# Nanobody mutations against a DUF4926 domain

The target is a DUF4926 domain-containing protein from a Phycisphaerales bacterium.

Target sequence: MLKEHDVVTAIVNVPAEGLLAGDVGAVVHCYPEGDVYEVDFLDEQGRHKCVATLTGQQVMRLNLVSLSA

Starting nanobody, numbered sequentially along the chain: DVQLVESGGGLVQPGGSLRLSCAYSGSISVVVKVDWYRQAPGKERELVAGIRFRGINYADSTNYADSVKGRFTISRDSAKNTVYLQMNSLKPEDTAVYYCNALVLRRFQEYDYWGQGTQVTVSS

Folding the sequences together gives this model.
């Protein structure tokens, strides 16, 4: 289960949104009845790319401490 | 952008069985609930069965109309993006066009999508 403000990476492509596996975003909404989220994906400059509606199976939580090491 | 395709209807004798399928697809929306409705000639469309998806950690929630409890079973195969309605002990009064309806989420909104229907006829 993801929480608001979790940093995630997409593990699927969503061509209609221009979303590619490996894109990074933050969870901005968690739907109360399920494993479904709104995720705000960012470009390489950290600006808004798209908001996508995804399941927990389509993203993976990133451990930012591990990435900064 | 969600599309629903029903299949599995046909002609069957009373007491027989059929399995309906509702295949759902969409690239930017998430299906969270699928209901089966039916409409007989001259009647209003009525809910038959529903399944609400609960995610990987919880069993799906199901509900049934009283007229089909014990005879019909709704289920899904998430790998195939398909919801099934197993219809046993069919009666002439089950004759109808059966429609699937999907509740979907996209960008903070809920939407309903409908299939085109599949005919089920129970007759001697």
């Amino acid at each position: 289960m993801l929480k608001e403000h979790d940093v995630v990476t997409a593990i699927v492509n969503v061509p209609a949104e221009g979303l590619l596996a490996g894109d990074v975003g933050a969870v901005v909404h968690c739907y109360p009845e399920g494993d479904v989220y709104e995720v705000d994906f960012l470009d390489e400059q950290g600006r808004h790319k798209c908001v996508a509606t995804l399941t927990g199976q389509q993203v993976m939580r990133l451990n930012l401490v591990s990435l900064s090491a | 952008d969600v599309q629903l395709v029903e299949s599995g209807g046909g002609l069957v004798q009373p007491g027989g069985s059929l399995r309906l399928s509702c295949a759902y697809s969409g690239s930017i929306s998430v299906v969270v609930k699928v209901d089966w409705y039916r409409q007989a000639p001259g009647k209003e469309r009525e809910l038959v069965a529903g399944i609400r998806f609960r995610g990987i950690n919880y069993a799906d929630s199901t509900n049934y109309a009283d007229s089909v409890k014990g005879r019909f079973t709704i289920s899904r195969d998430s790998a195939k993006n398909t919801v099934y309605l197993q219809m046993n002990s069919l009666k002439p009064e089950d004759t109808a066009v059966y429609y699937c309806n999907a509740l979907v989420l996209r960008r903070f909104q809920e939407y309903d999508y409908w299939g085109q229907g599949t005919q089920v006829t129970v007759s001697s």

All structures and rankings here are computer predictions of the interface, with no experimental measurement behind them.

## I28M/V30T

This mutant ranks far lower than the start and has no reliable pose. In the binder's CDR1, Ile28 originally rests on target Ala16 and Glu17, and Val30 on target Val36, Thr53, Leu54 and Thr55. Threonine puts a hydroxyl into that nonpolar contact, which may be costly, though the more flexible methionine could also contribute.

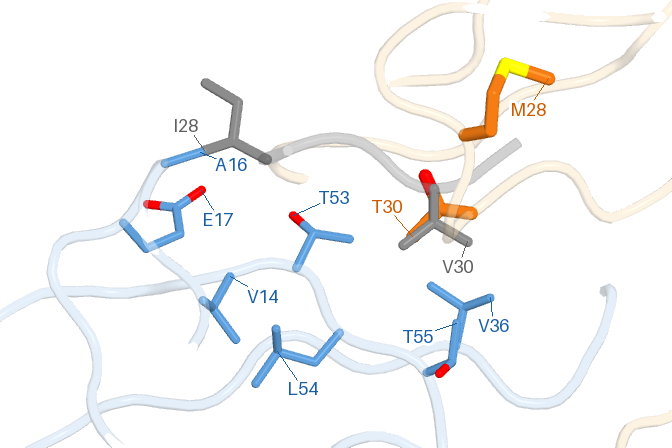
I28M/V30T near target Ala16, Glu17, Val36 and Thr55, with old side chains gray, new ones orange and target residues blue. Each close-up shows one of several predicted models, with close polar atoms joined by dashes; the text counts only contacts that most of the models share.

## I28N/R106N

The paired asparagines also rank far lower, with no settled binding mode. Both replace residues that meet target Glu17, Ile28 by packing and CDR3 Arg106 by a salt bridge that a neutral amide cannot form.

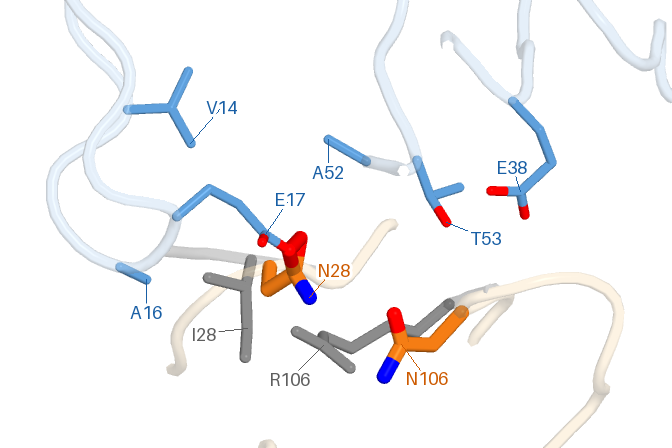
I28N/R106N beside target Ala16, Glu17, Glu38 and Thr53.

## I28S/R52E/Y58I

This combination ranks lower, and its placement is uncertain. Serine shortens the side chain facing target Ala16 and Glu17. CDR2 Arg52 and Tyr58 have no consistent target contact, so their replacements may act through loop shape or charge.

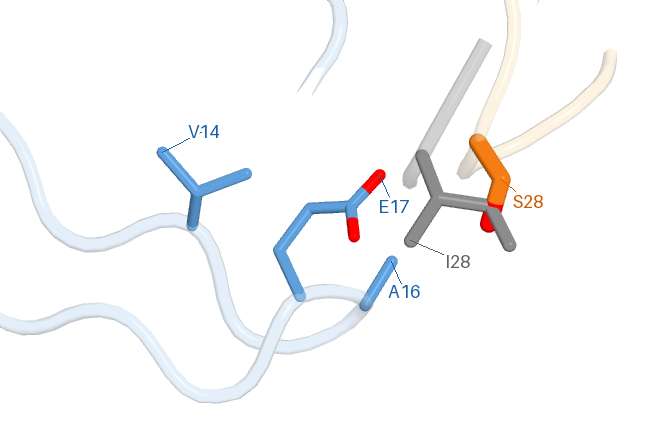
I28S beside target Val14, Ala16 and Glu17.

## S27I/F53V

The ranking falls far below the start, and no dependable pose emerges. CDR1 Ser27 only grazes target Val14 and Ala16, as CDR2 Phe53 does target Glu33. Such light contacts do not explain the drop.

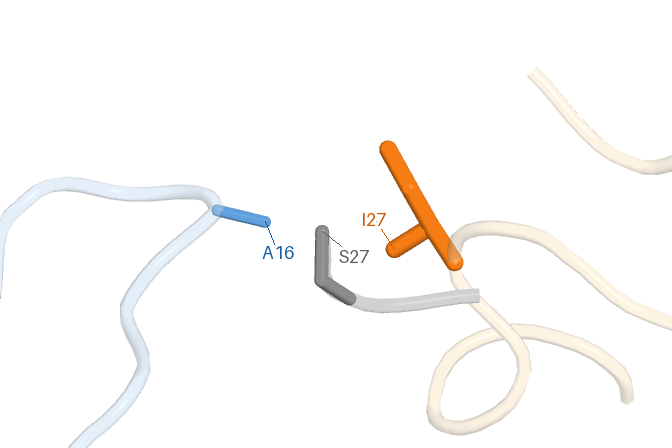
S27I next to target Ala16.

## I56R/L105Y

This mutant ranks higher and becomes the current lead. CDR2 Arg56 lies against target Gln57, as isoleucine did. In CDR3, Tyr105 keeps leucine's contacts with target Tyr31 and Val36, reaches target Pro32 and hydrogen-bonds to the backbone of target Glu33. A ring tipped with a hydroxyl seems suited to this partly polar surface. The gain comes even though Ile28 loses its packing and Arg106 its salt bridge at target Glu17.

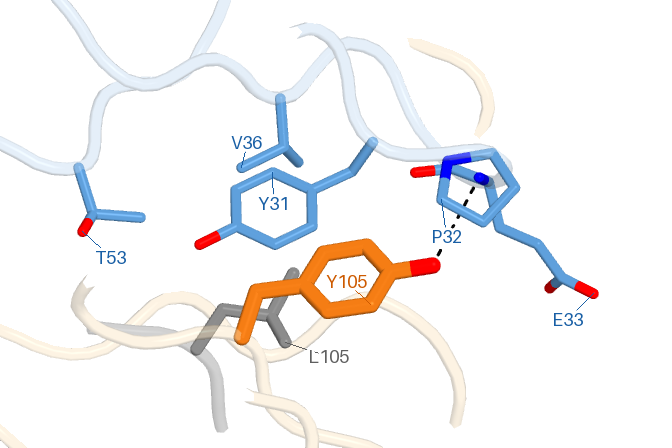
L105Y among target Tyr31, Pro32, Glu33 and Val36.

## V30I/R107K

The ranking is essentially level, so the current lead stays. Ile30 retains target Val36 and Thr55 but loses target Thr53. CDR3 Lys107 preserves arginine's salt bridge to target Glu17 and its main-chain hydrogen bonds to target Glu38 and Thr53, adding a bond to the backbone of target Val51. Both swaps may be mild, or they may cancel.

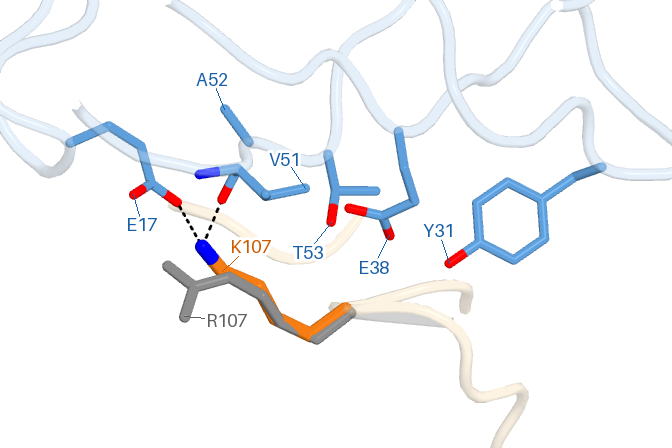
R107K with target Glu17, Glu38, Val51 and Thr53.

## K33T/R107K

This pair ranks lower. Lys107 makes the same contacts as in the previous mutant, and CDR1 position 33 has no lasting target contact with either side chain. The difference suggests an indirect cost from Thr33, which the contacts leave unexplained.

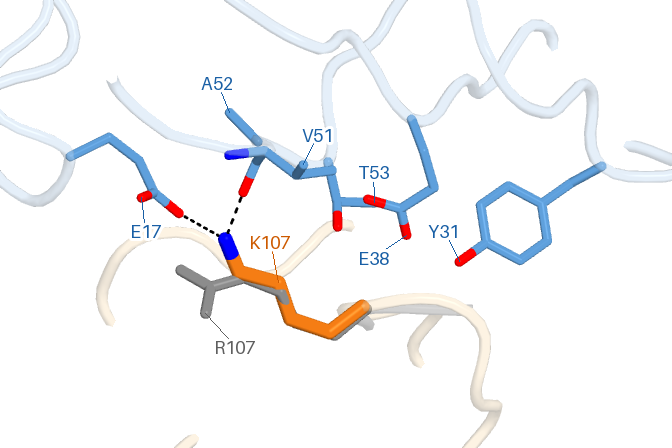
R107K beside target Glu17, Tyr31, Glu38 and Val51.

## V32S/R106F

Far lower than the current lead, this mutant cannot be placed reliably. CDR1 Val32 brushes target Glu33, Gly34 and Val36, while Arg106 skims target Tyr31, Glu38 and Thr53. Serine may support the loop less well, or phenylalanine may be too greasy beside a carboxylate.

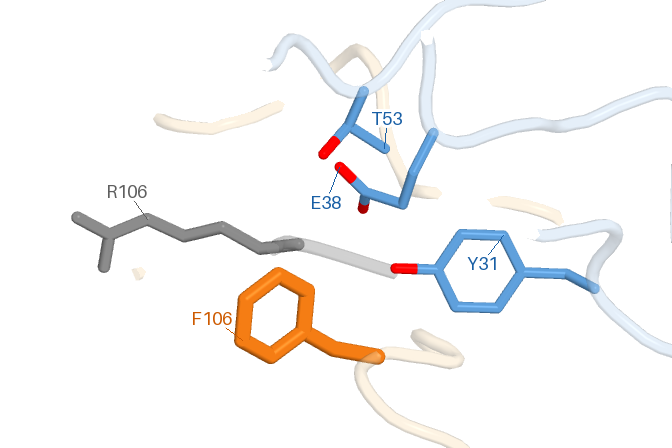
R106F, overlaid on the earlier pose, near target Tyr31, Glu38 and Thr53.

## S27M/Y105K

These mutations rank far lower and leave the pose unresolved. Ser27 has only a glancing contact with target Ala16. The likelier cost is at 105, where lysine lacks a ring to cover target Tyr31, Pro32 and Val36.

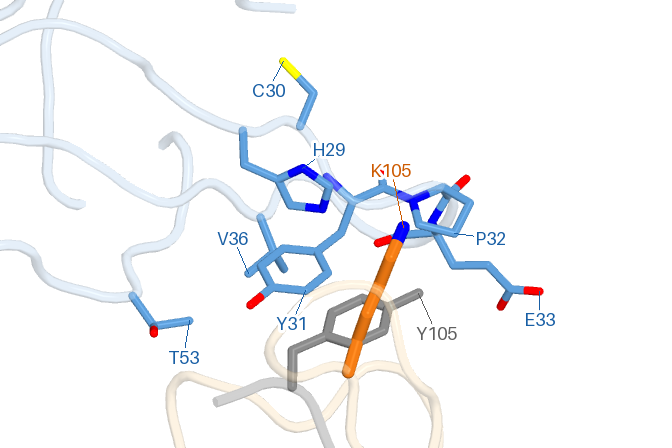
Y105K, overlaid on the earlier pose, near target Tyr31, Pro32, Glu33 and Val36.

## R56P/Y105L

The mutant ranks lower. Pro56 still meets target Gln57, and Ile28 regains its packing on target Glu17. Leu105 holds target Tyr31 and Val36 but gives up target Pro32 and the hydrogen bond to target Glu33. That supports a role for tyrosine, although proline may also constrain CDR2.

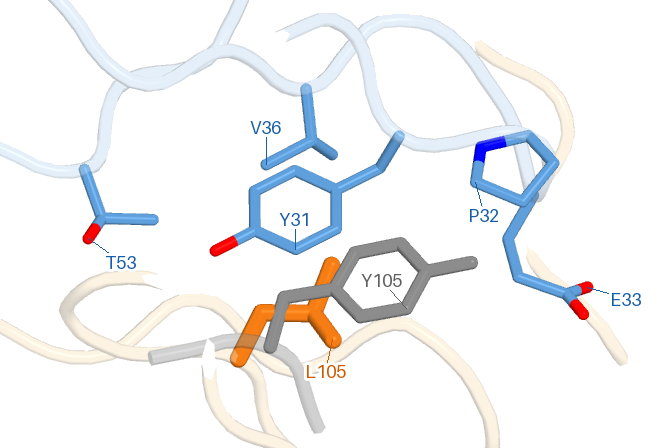
Y105L among target Tyr31, Pro32, Glu33 and Val36.

## V30M/R106H

A far lower ranking results, with no trustworthy pose. Methionine may be too long for Val30's seat on target Val36, Thr53 and Thr55. Histidine replaces an arginine that by now only skims the target.

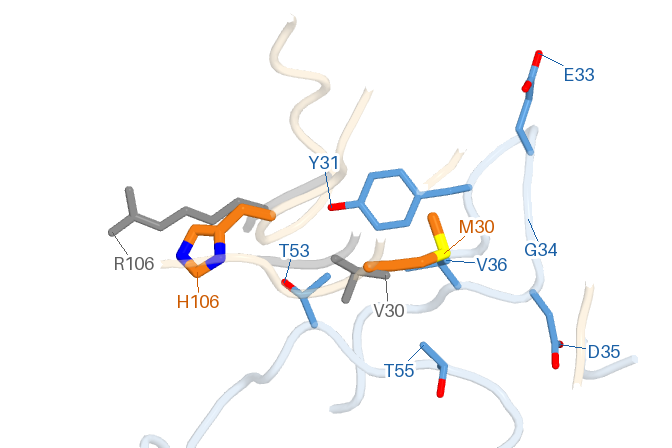
V30M/R106H, overlaid on the earlier pose, near target Tyr31, Val36, Thr53 and Thr55.

## I28S/Y105L

This mutant ranks below the current lead. Ser28, like isoleucine, only brushes target Ala16 and Glu17, and Val30 picks up target Leu54. Leu105 again loses the target Pro32 and Glu33 contacts, this time with Arg56 intact, which strengthens the case for tyrosine.

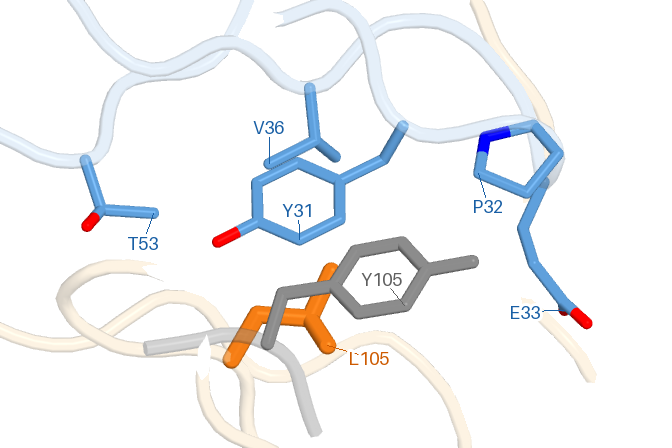
Y105L facing target Tyr31, Pro32, Glu33 and Val36.

## I28S/R107K/D112H

The triple mutant ranks higher and takes over as the current lead. Ser28 turns a faint contact with target Glu17 into a hydrogen bond. Lys107 keeps the salt bridge to that glutamate and adds the bond to target Val51's backbone. CDR3 His112 has no steady target contact, but removing aspartate may help near an acidic surface. Serine and lysine have both appeared in mutants that did not advance, so the credit belongs to the combination.

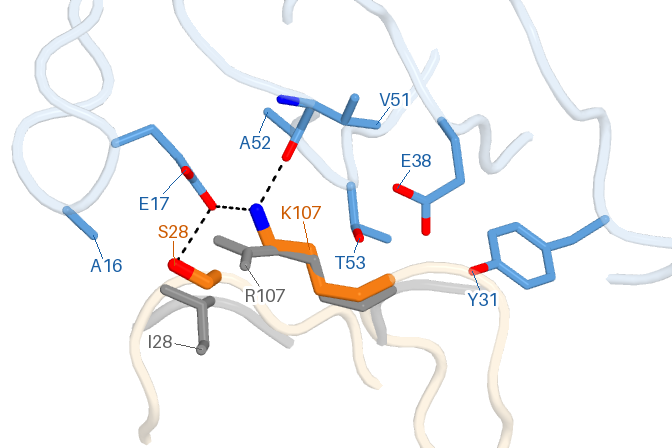
I28S/R107K around target Ala16, Glu17, Glu38 and Val51.

## F53W/K107R

Together these rank lower. Trp53 only grazes target Gly34, as phenylalanine did. Arg107 keeps its main-chain bonds but lacks the salt bridge to target Glu17 and the bond to target Val51. New packing of Arg56 on target Gly56 and Tyr105 on target Pro32 does not compensate. Arginine formed that salt bridge earlier, so any preference for lysine probably depends on its surroundings.

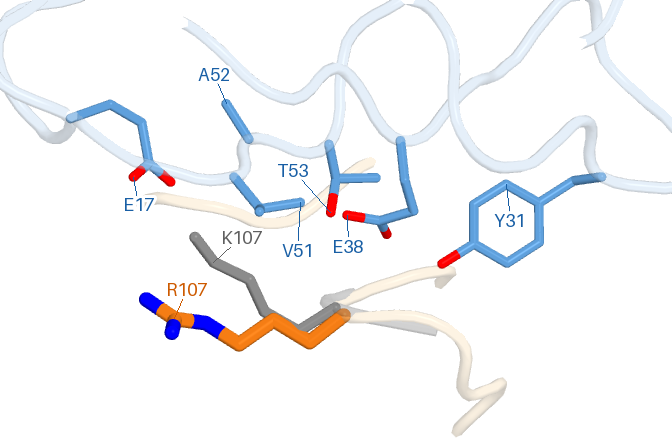
K107R with target Glu17, Glu38, Val51 and Thr53.

## R56Y/F108M/Q109R

The ranking drops far below the current lead, and the pose becomes unreliable. CDR3 Phe108 lies across target Val28, His29, Glu38 and Val51, with its main chain bonded to target Tyr31 and Glu38. Methionine may fill that strand surface poorly. Arg56's contact with target Gln57 and Gln109's light touch on target Tyr31 are also at stake, so the cause is not isolated.

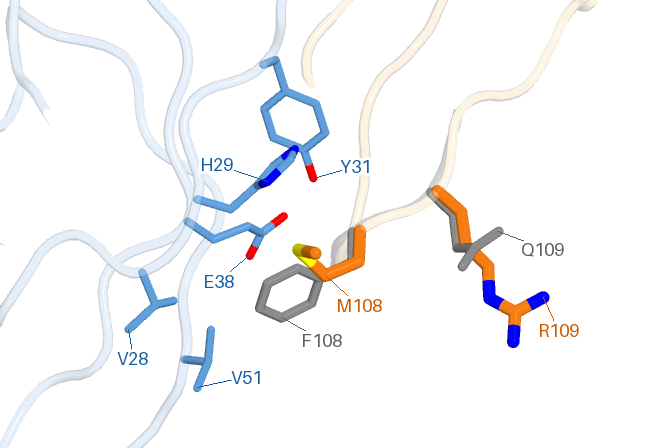
F108M/Q109R near target Val28, His29, Tyr31, Glu38 and Val51.

## F53R/R106H

This pair ranks higher and is carried forward as the current lead. Where phenylalanine only grazed target Gly34, Arg53 hydrogen-bonds to its backbone and packs against it and target Thr55. Arginine's reach and hydrogen-bond donors appear to suit this acidic loop. Arg56 gains a main-chain bond to target Asp35, while Tyr105 loses its bond to target Glu33. His106 remains peripheral, and its acceptance here points to Met30 as the likelier problem in V30M/R106H.

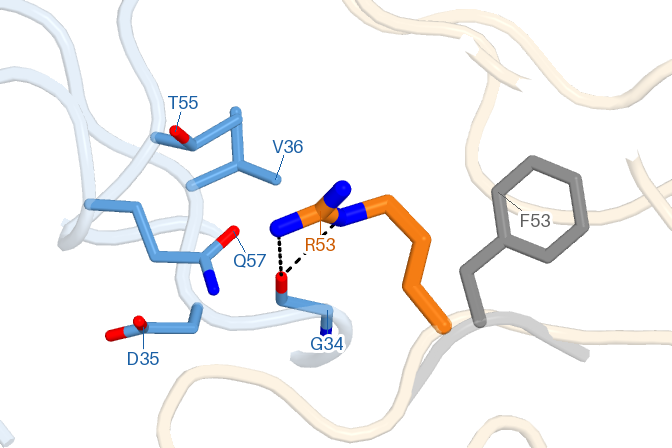
F53R beside target Gly34, Asp35 and Thr55.

## V32H/R53M

With these mutations the design ranks far lower and has no clear pose. Methionine cannot supply arginine's side-chain hydrogen bonding near target Gly34. Histidine may also crowd the spot where Val32 now rests on target Glu33.

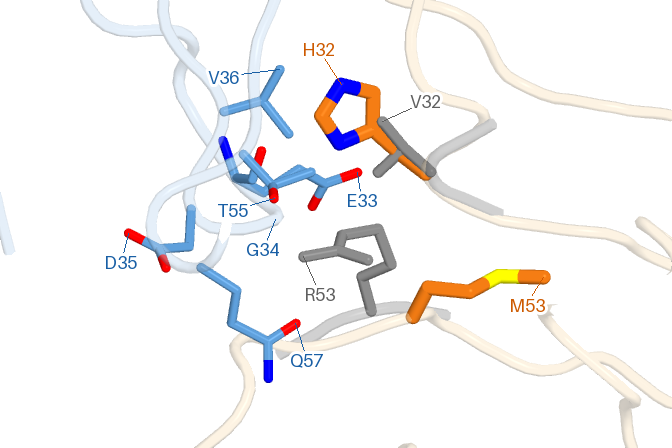
V32H/R53M, overlaid on the earlier pose, near target Glu33, Gly34 and Thr55.

## V30I/K33T

This mutant ranks far lower, without a credible placement. Isoleucine enlarges the side chain on target Val36, Thr53 and Thr55, a change tolerated earlier alongside R107K. Thr33 appears in a second lower-ranking mutant, hinting that Lys33 matters despite having no steady target contact.

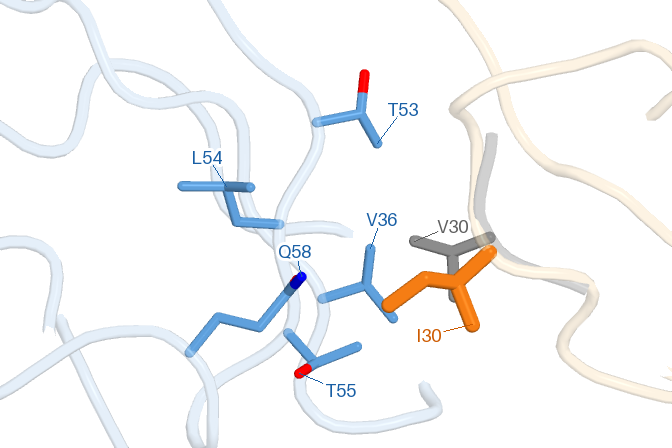
V30I, overlaid on the earlier pose, near target Val36, Thr53 and Thr55.

## S27Y/R56N/L103Y

The result ranks far lower, with the pose in doubt. Arg56 now bonds through its main chain to target Asp35, and both packs on target Gly56 and bonds to its backbone. Asparagine may be too short for that reach. The tyrosines add bulk where Ser27 brushes target Ala16 and CDR3 Leu103 brushes target Glu33.

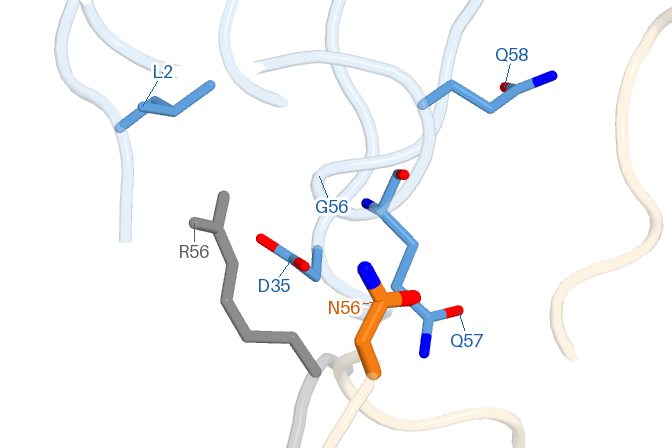
R56N, overlaid on the earlier pose, near target Asp35, Gly56 and Gln57.

## What the predictions favor

The best design carries I28S/F53R/I56R/L105Y/R106H/R107K/D112H. It ranks far higher than the start, and its predicted interface is moderately confident.

Final sequence: DVQLVESGGGLVQPGGSLRLSCAYSGSSSVVVKVDWYRQAPGKERELVAGIRRRGRNYADSTNYADSVKGRFTISRDSAKNTVYLQMNSLKPEDTAVYYCNALVYHKFQEYHYWGQGTQVTVSS

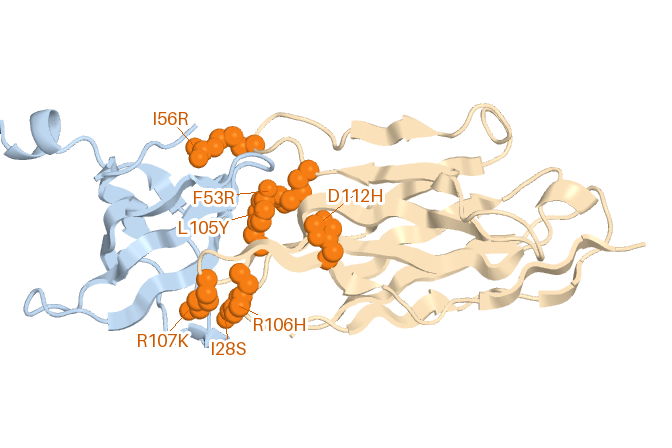
The final complex, with the target pale blue, the binder pale orange and side chains that differ from the start as orange spheres.

The predictions favor a CDR3 whose main chain, at 107 to 109, hydrogen-bonds to the target strands at Tyr31, Glu38 and Thr53. Aromatic rings flank it: Tyr105 covers target Tyr31, Pro32, Glu33 and Val36, and Phe108 covers target Val28, His29, Glu38 and Val51. Target Glu17 is best met by a positive side chain at 107 and a small hydrogen-bond donor at 28.

In CDR1, compact valines at 30 and 32 fit against target Val36, Thr53, Thr55 and Glu33. In CDR2, arginines at 53 and 56 engage the target's Gly34–Asp35 loop and the region around its Thr55 and Gly56.

Changes to avoid include removing the rings at 105 or 108, placing a polar or long residue at 30, enlarging Ser27, replacing either new CDR2 arginine, and swapping Lys33 for threonine. Every mutant combines mutations, so these single-position preferences remain inferences.